User: The target is a bacterial DUF1428 domain-containing protein, possibly just one domain of it. Where does this 88-residue minibinder sit on it?

Target: MLTAKLDDWHVAQIAKTVWMEQDALEYIEAVGDDVPEGKLTSFPMSVKLEEGEVVVFSWIRYTSREERDRILALVMADPRSQDHMSPESMPFDGKRMIFGGFIILVS

Starting binder: SKSSWQQLAEFAIELAEAEEATDVDDAVEKLREFAAKKGLNVSENQIDFLANFIMFRIYSARRAADDDDDDDDDDGGVYVIMRYALKQ

A model of the two together, with the target as the first chain:
Amino acid sequence: MLTAKLDDWHVAQIAKTVWMEQDALEYIEAVGDDVPEGKLTSFPMSVKLEEGEVVVFSWIRYTSREERDRILALVMADPRSQDHMSPESMPFDGKRMIFGGFIILVS
Amino acid sequence: SKSSWQQLAEFAIELAEAEEATDVDDAVEKLREFAAKKGLNVSENQIDFLANFIMFRIYSARRAADDDDDDDDDDGGVYVIMRYALKQ
């Protein structure tokens, strides 16, 4: 219980470090708290959430699409990403992840 | 030396930059073929993640090439990932 919390926090801290060292502007990782299940659509439905699971949301900001692409390639190949992406570190279905690019409309 | 993950991730980046995958299933097969050829120790979860990454990069590159709209302000791009984790 406590160990699972520490492991999640530790993994997120490593990821933040790797992204920020490559000049990402912002890295936020948030765990769902009050996320409705929904009927037509919802955050839980988007990742086919099952009992005993919680949604996780990551927000990484870049200066441009070009910088995003550059930084993503460096992060994916970073040796420290090995620690997050080993079979033991990625025990979830990779098909239940979604991601996309956004433009900030208001800040 | 490079780990199995690093080798597969670098190959995935090369596929994405060359736009040499037609869909997720094609990307999965190419990643499996490369991993088998190189004797890499990787999981299906890692392959699935990288296949989706490849297709996102190709999708994004194609939209950029098709979009000659001049209102592309570079205010900053945001990359959002949604996934799950087990409750405590």

Advisor: Binder residues 77 to 85 form a strand that pairs with target strands around Val54 to Tyr62 and Ile98 to Phe102. The binder's helices cover target Arg68, Met76, Met85 and Phe99. Every structure and binding outcome here is computed, and none is measured. Each trial mutates the best binder so far, called the parent sequence.

User: Binder Asn52 touches target Phe99, Phe53 touches target Met76, and Tyr84 hydrogen-bonds to target Asp93 and Arg96. Is Asn52→Val + Phe53→Glu + Tyr84→Phe bad news for binding?

Advisor: Yes, it is predicted to be very bad news, and the parent sequence stays. No reliable pose emerges, so the new contacts are unknown. A charge beside hydrophobic target Met76 may be costly, but no mutation is isolated.

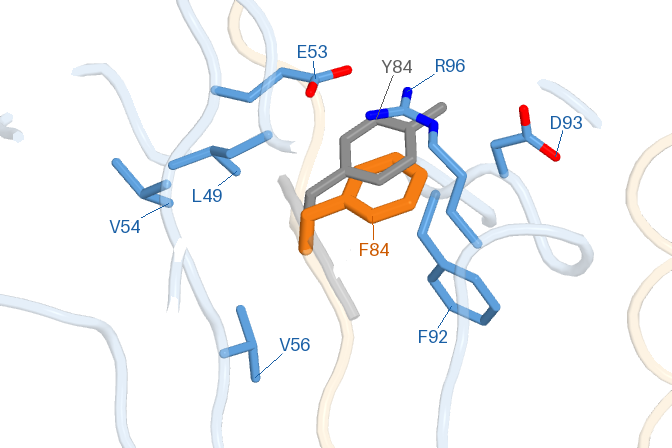
Tyr84→Phe, with the old side chain gray, the new one orange and target residues blue, including Phe92, Asp93 and Arg96. These views use one predicted model apiece and draw its polar contacts as dashes; the text goes by what most predictions agree on, which may be fewer bonds.

User: Binder Tyr79 lies against target Tyr62, Arg68, Leu72 and Phe99. What's the likely effect of Tyr79→Asn?

Advisor: No real change in predicted binding, so it is not kept. Asparagine loses target Leu72 and Phe99 but hydrogen-bonds to Tyr62, which may compensate.

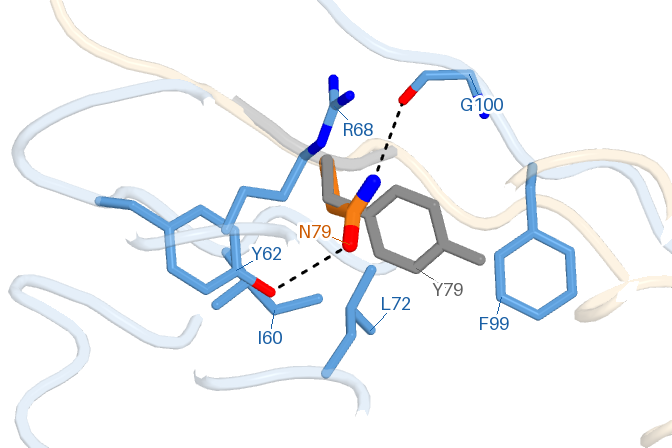
Tyr79→Asn beside target Tyr62, Arg68, Leu72 and Phe99.

User: Binder Gly76 and Gly77 make backbone hydrogen bonds to target Thr63 and Tyr62, and Arg83 forms a salt bridge with target Glu29. After Gly76→Asp + Gly77→Tyr + Arg83→Lys, does the binder bind more or less avidly?

Advisor: More avidly, the prediction suggests, and this becomes the parent sequence. Asp76 pairs with the backbone of target Ile104 instead, and Lys83 keeps the salt bridge. Tyr77 reaches target Ser64, Arg65 and Gly101 to Ile103, and hydrogen-bonds to Arg68. Its ring plausibly fills space that glycine leaves empty, though the credit cannot be divided.

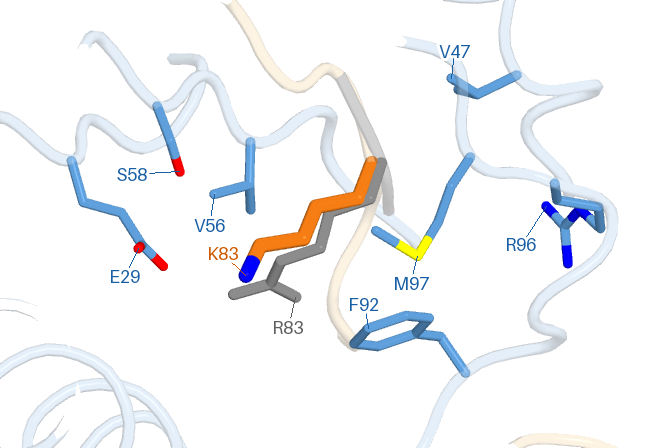
Arg83→Lys beside target Glu29, Val56 and Met97.

User: Binder Tyr84 rests against target Glu53, Phe92 and Arg96, while Ala85 pairs with target Val54. Does Tyr84→Val + Ala85→Leu help or hurt?

Advisor: Neither, as modelled, so the parent sequence stands. Val84 reaches target Val47 and Leu49, and Leu85 adds target Ala4, Val56 and Pro91, among others. These gains may offset the lost hydrogen bond to target Arg96.

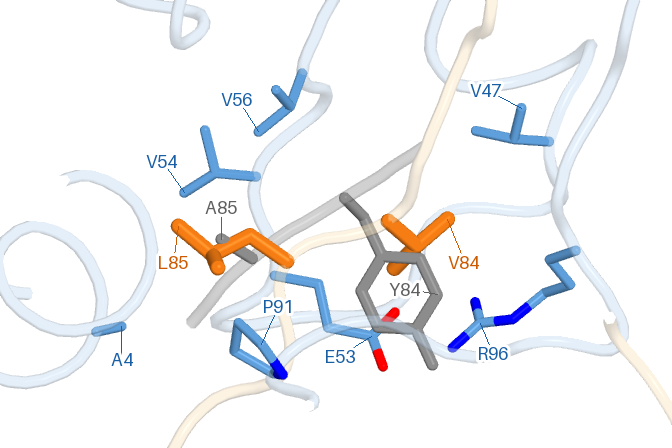
Tyr84→Val + Ala85→Leu beside target Ala4, Val47, Pro91 and Arg96.

User: Binder Lys87, just past the strand, touches target Gly52, Glu53 and Val54. Would a Lys87→Arg variant lose grip?

Advisor: No, its predicted grip stays the same, and lysine remains. Arginine keeps the backbone bond to target Gly52 and adds a hydrogen bond to the Glu53 backbone, without evident benefit.

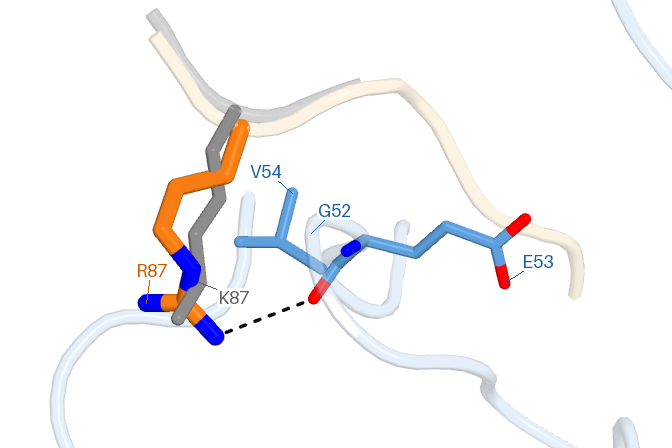
Lys87→Arg beside target Gly52, Glu53 and Val54.

User: Binder Val78 touches target Trp59, Arg61 and Ile104, and Lys83 pairs its charge with target Glu29. Is Val78→Leu + Lys83→Tyr likely to hurt the interaction?

Advisor: Yes, it is predicted to hurt, and is dropped. Leu78 keeps the same neighbours, while Tyr83 replaces the salt bridge with a hydrogen bond. Losing the charge pair is the likelier cause, though leucine's bulk could contribute.

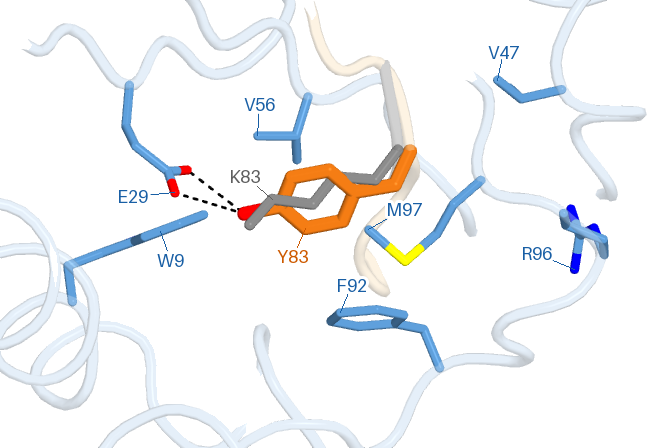
Lys83→Tyr beside target Glu29, Val56, Phe92 and Met97.

User: Binder Asp71, in the acidic loop, has no lasting target contact. Is Asp71→Gly bad news?

Advisor: No, neither good nor bad in the prediction, and it is not kept. Glycine also stays clear of the target, which probably explains that.

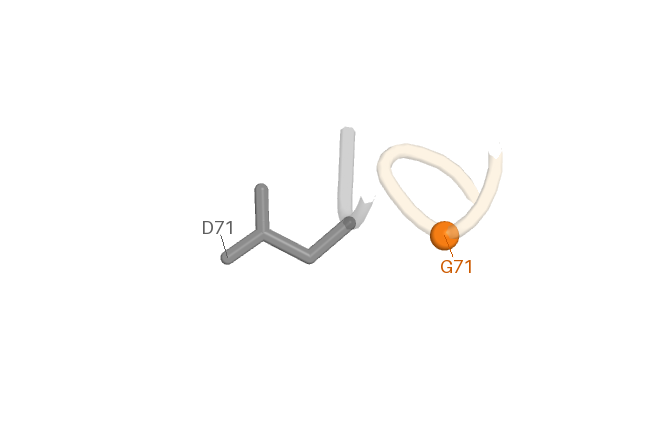
Asp71→Gly, with no target residue close enough to draw.

User: Binder Glu20 sits in another loop, also without a stable target partner. What's the likely effect of Glu20→Asp?

Advisor: No real change is expected, so the parent sequence holds. Asp20 stays off the interface. A salt bridge appears between binder Asp70 and target Arg65, to no apparent advantage.

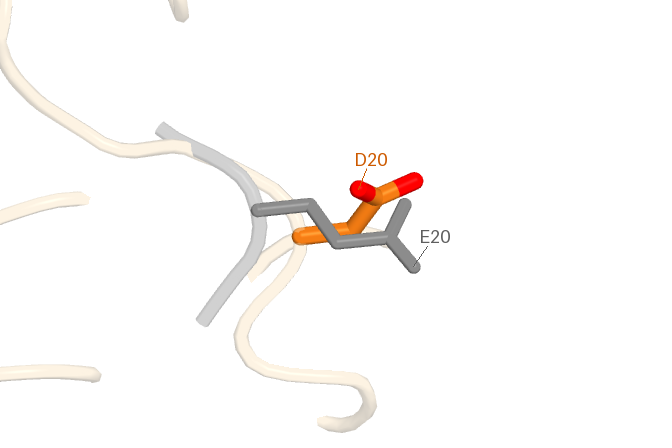
Glu20→Asp, with no target residue near enough to show.

User: Binder helix residue Phe49 nestles among target Met76, Met85, Met90 and Met97. After Phe49→Gln, is binding more or less avid?

Advisor: Apparently neither; computed binding looks unchanged, and phenylalanine stays. Glutamine loses target Met76 and Met97, keeps Met85 and Met90, and adds Phe92. This patch seems not to require an aromatic ring.

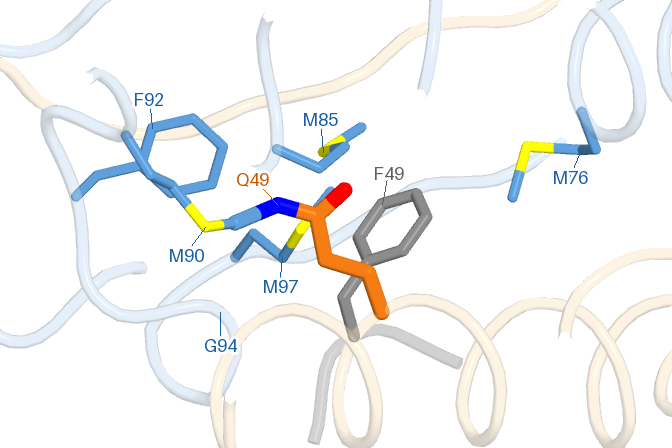
Phe49→Gln beside target Met76, Met85, Met90, Phe92 and Met97.

User: Binder Lys87 bonds through its backbone to target Gly52. Does Lys87→Asn help or hurt?

Advisor: Neither, by prediction, so it is set aside. Asparagine keeps that bond and still touches target Glu53 and Val54. With arginine also neutral, the backbone probably matters more here than the charge.

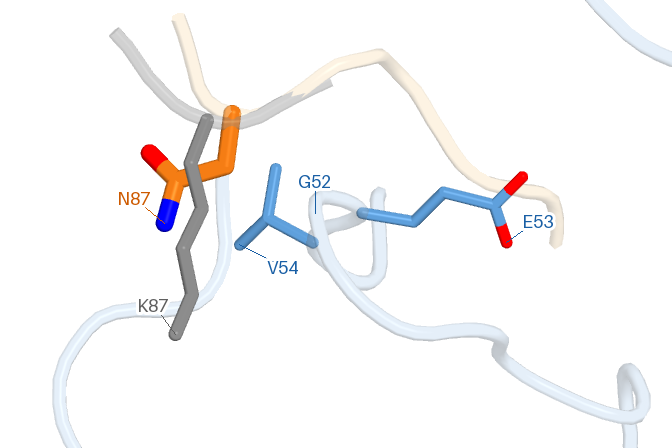
Lys87→Asn beside target Gly52, Glu53 and Val54.

User: Binder loop residue Asp73 only grazes target Thr63. Would Asp73→Val loosen the grip?

Advisor: No, the modelled grip stays the same, as does the parent sequence. Valine finds no lasting partner, so its hydrophobic surface presumably goes unused.

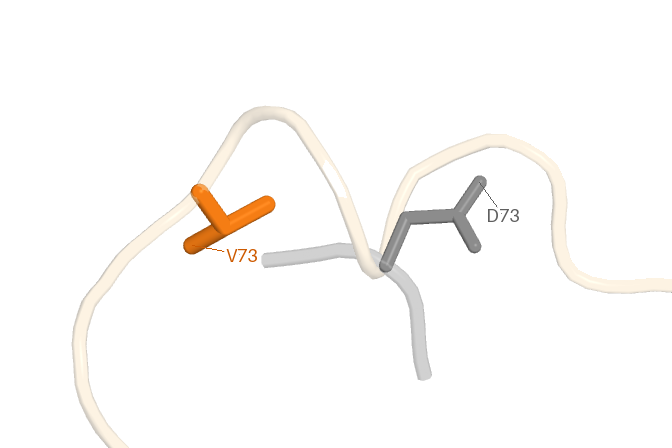
Asp73→Val, with the old binder laid onto the new pose and no target residue close enough to draw.

User: On a binder helix, Phe56 covers target Arg68, Phe99 and Gly100, and Ala64 brushes target Arg65. Is Phe56→Ala + Ala64→Ser likely to hurt the interaction?

Advisor: Yes, the computed interaction weakens, and both are dropped. Ala56 reaches only target Phe99, Ser64 hydrogen-bonds to target Arg65, and binder Tyr77 loses its hydrogen bond to target Arg68. Removing the ring probably costs packing, though the serine cannot be cleared of blame.

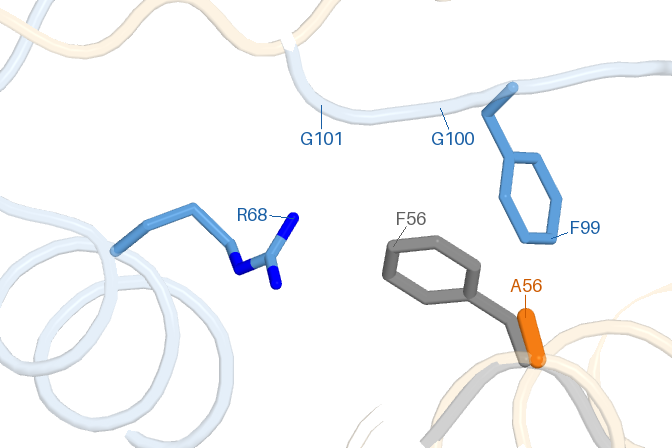
Phe56→Ala beside target Arg68, Phe99, Gly100 and Gly101.

User: In the binder strand, Val78 meets target Trp59, Arg61 and Ile104, while Leu86 skims target Lys5, Gly52 and Glu53. Is Val78→Ser + Leu86→Val bad news?

Advisor: No, the prediction is neither good nor bad, and the parent sequence stands. Ser78 loses target Arg61 but keeps the other neighbours and its backbone bond to target Phe102. Val86 remains peripheral. Intact strand pairing may explain the tolerance.

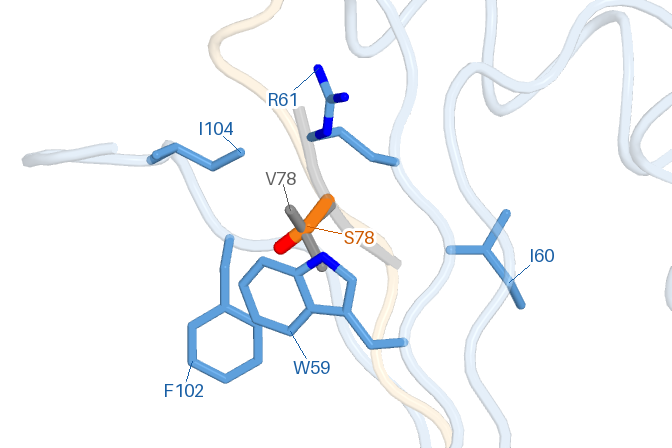
Val78→Ser beside target Trp59, Arg61, Phe102 and Ile104.

User: Binder Phe49 sits in the target's methionine patch, and Phe53 touches target Leu72 and Met76. Binder Met82 contacts target Phe43, Val47 and Phe57 and pairs with Ile98. What's the likely effect of Phe49→Trp + Phe53→Ala + Met82→Arg?

Advisor: A predicted loss in binding, so none is kept. Trp49 makes broad contact, but Ala53 touches only target Phe99, and Arg82 loses both its close packing and its backbone bond. A charge at a hydrophobic site and the missing Phe53 ring are both plausible causes.

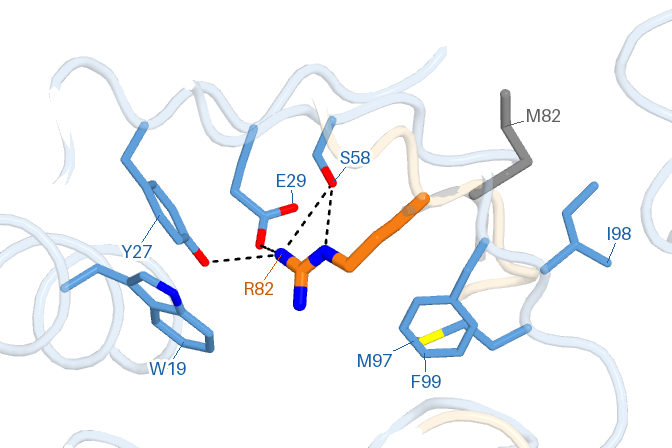
Met82→Arg beside target Trp19, Glu29, Met97 and Ile98.

User: Binder Tyr79 contacts target Tyr62, Arg68, Leu72, Phe99 and Gly100. After Tyr79→Leu, does the binder bind more or less avidly?

Advisor: More avidly, as modelled, and Leu79 joins the parent sequence. It keeps all those neighbours except target Gly100. Leucine may fit this largely hydrophobic pocket more easily than tyrosine, while holding the Leu72 and Phe99 contacts that asparagine gives up on the earlier parent sequence.

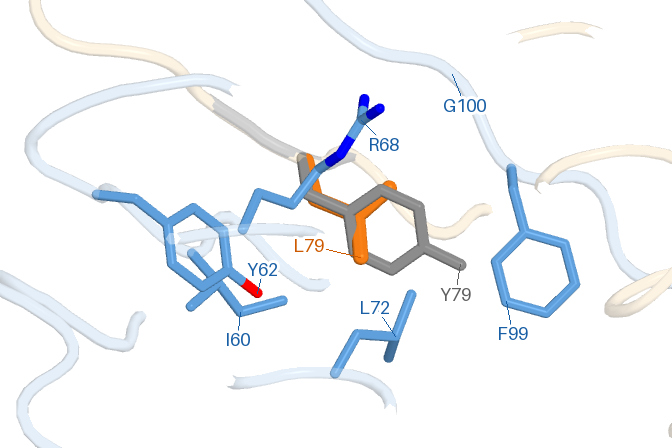
Tyr79→Leu beside target Tyr62, Arg68, Leu72 and Phe99.

User: Binder Asp71 has no steady partner, Val80 touches target Phe102, and Met82 touches target Phe43, Phe57 and Ile98. Does Asp71→Gly + Val80→Ile + Met82→Leu help or hurt?

Advisor: Neither, in the prediction, so the parent sequence is unchanged. Gly71 stays free, Ile80 adds target Phe57 and Trp59, and Leu82 adds target Val47 and Val55. The existing hydrophobic side chains may already suffice.

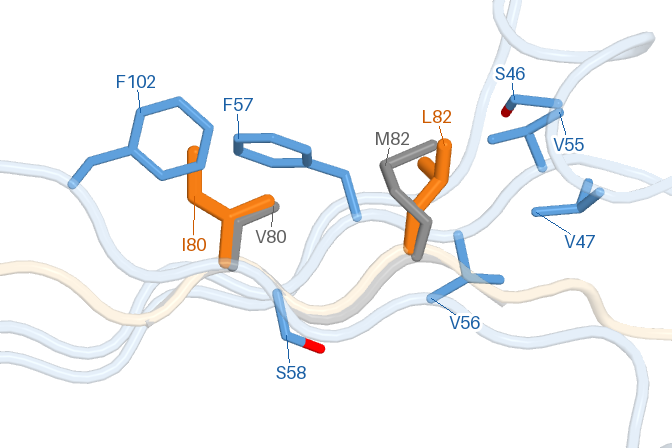
Val80→Ile + Met82→Leu beside target Val47, Val55, Phe57 and Phe102.

User: Binder Ile81 touches target Trp19, Ile60 and Phe99, and Tyr84 hydrogen-bonds to target Asp93 and Arg96. Would an Ile81→Met + Tyr84→Ala variant lose grip?

Advisor: No, its grip is predicted to tighten, and it becomes the parent sequence. Met81 trades target Ile60 for side-chain contact with Ser58 and Met97. Ala84 touches target Val47 and pairs backbone to backbone with Asp93, whose charge no longer sits close to binder Asp48. Val84 shows these same changes in a neutral trial, so flexible methionine or alanine's smaller size may make the difference. Neither is tested alone.

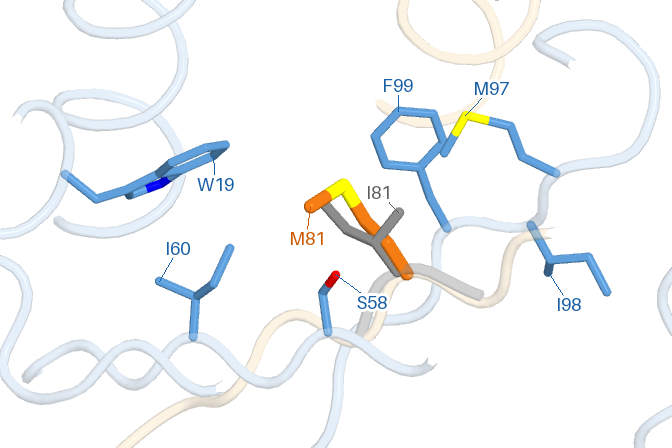
Ile81→Met beside target Trp19, Ser58, Ile60, Met97 and Phe99.

User: Which design comes out best overall?

Advisor: The one carrying Gly76→Asp + Gly77→Tyr + Tyr79→Leu + Ile81→Met + Arg83→Lys + Tyr84→Ala, which is predicted to bind far better than the start.

Final binder: SKSSWQQLAEFAIELAEAEEATDVDDAVEKLREFAAKKGLNVSENQIDFLANFIMFRIYSARRAADDDDDDDDDDDYVLVMMKAALKQ

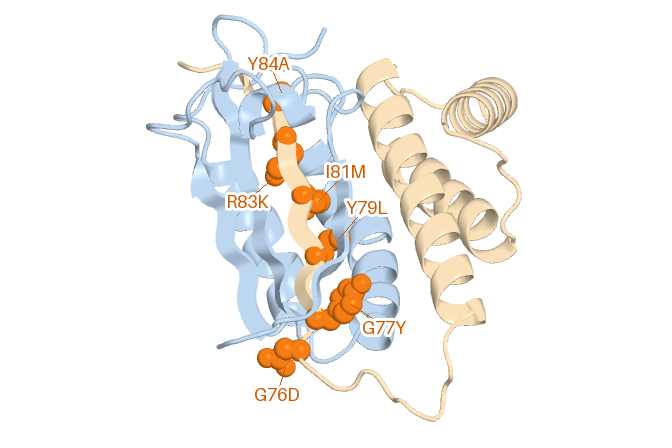
The whole final complex, with the target pale blue, the binder pale orange and side chains that differ from the start as orange spheres.

User: What does this target want from a binder?

Advisor: The predictions favor a strand that pairs with target backbone on both sides, and every gain comes from binder positions 76 to 84. The clearest preference is leucine at 79, against target Leu72 and Phe99. Other preferences are supported only in combination: Asp76, an aromatic ring at 77 and lysine at 83 facing target Glu29, and likewise flexible Met81 with small Ala84.

They also favor keeping hydrophobic side chains at binder 80 and 82, and the helix rings Phe53 and Phe56 over target Met76 and Phe99. Binder positions 49, 78 and 87 tolerate polar replacements, and the loop mutations at 20, 71 and 73 change little. Judging from combined mutations, the things to avoid are a charge at 53 or 82, alanine in place of either helix ring, and loss of the positive charge at 83.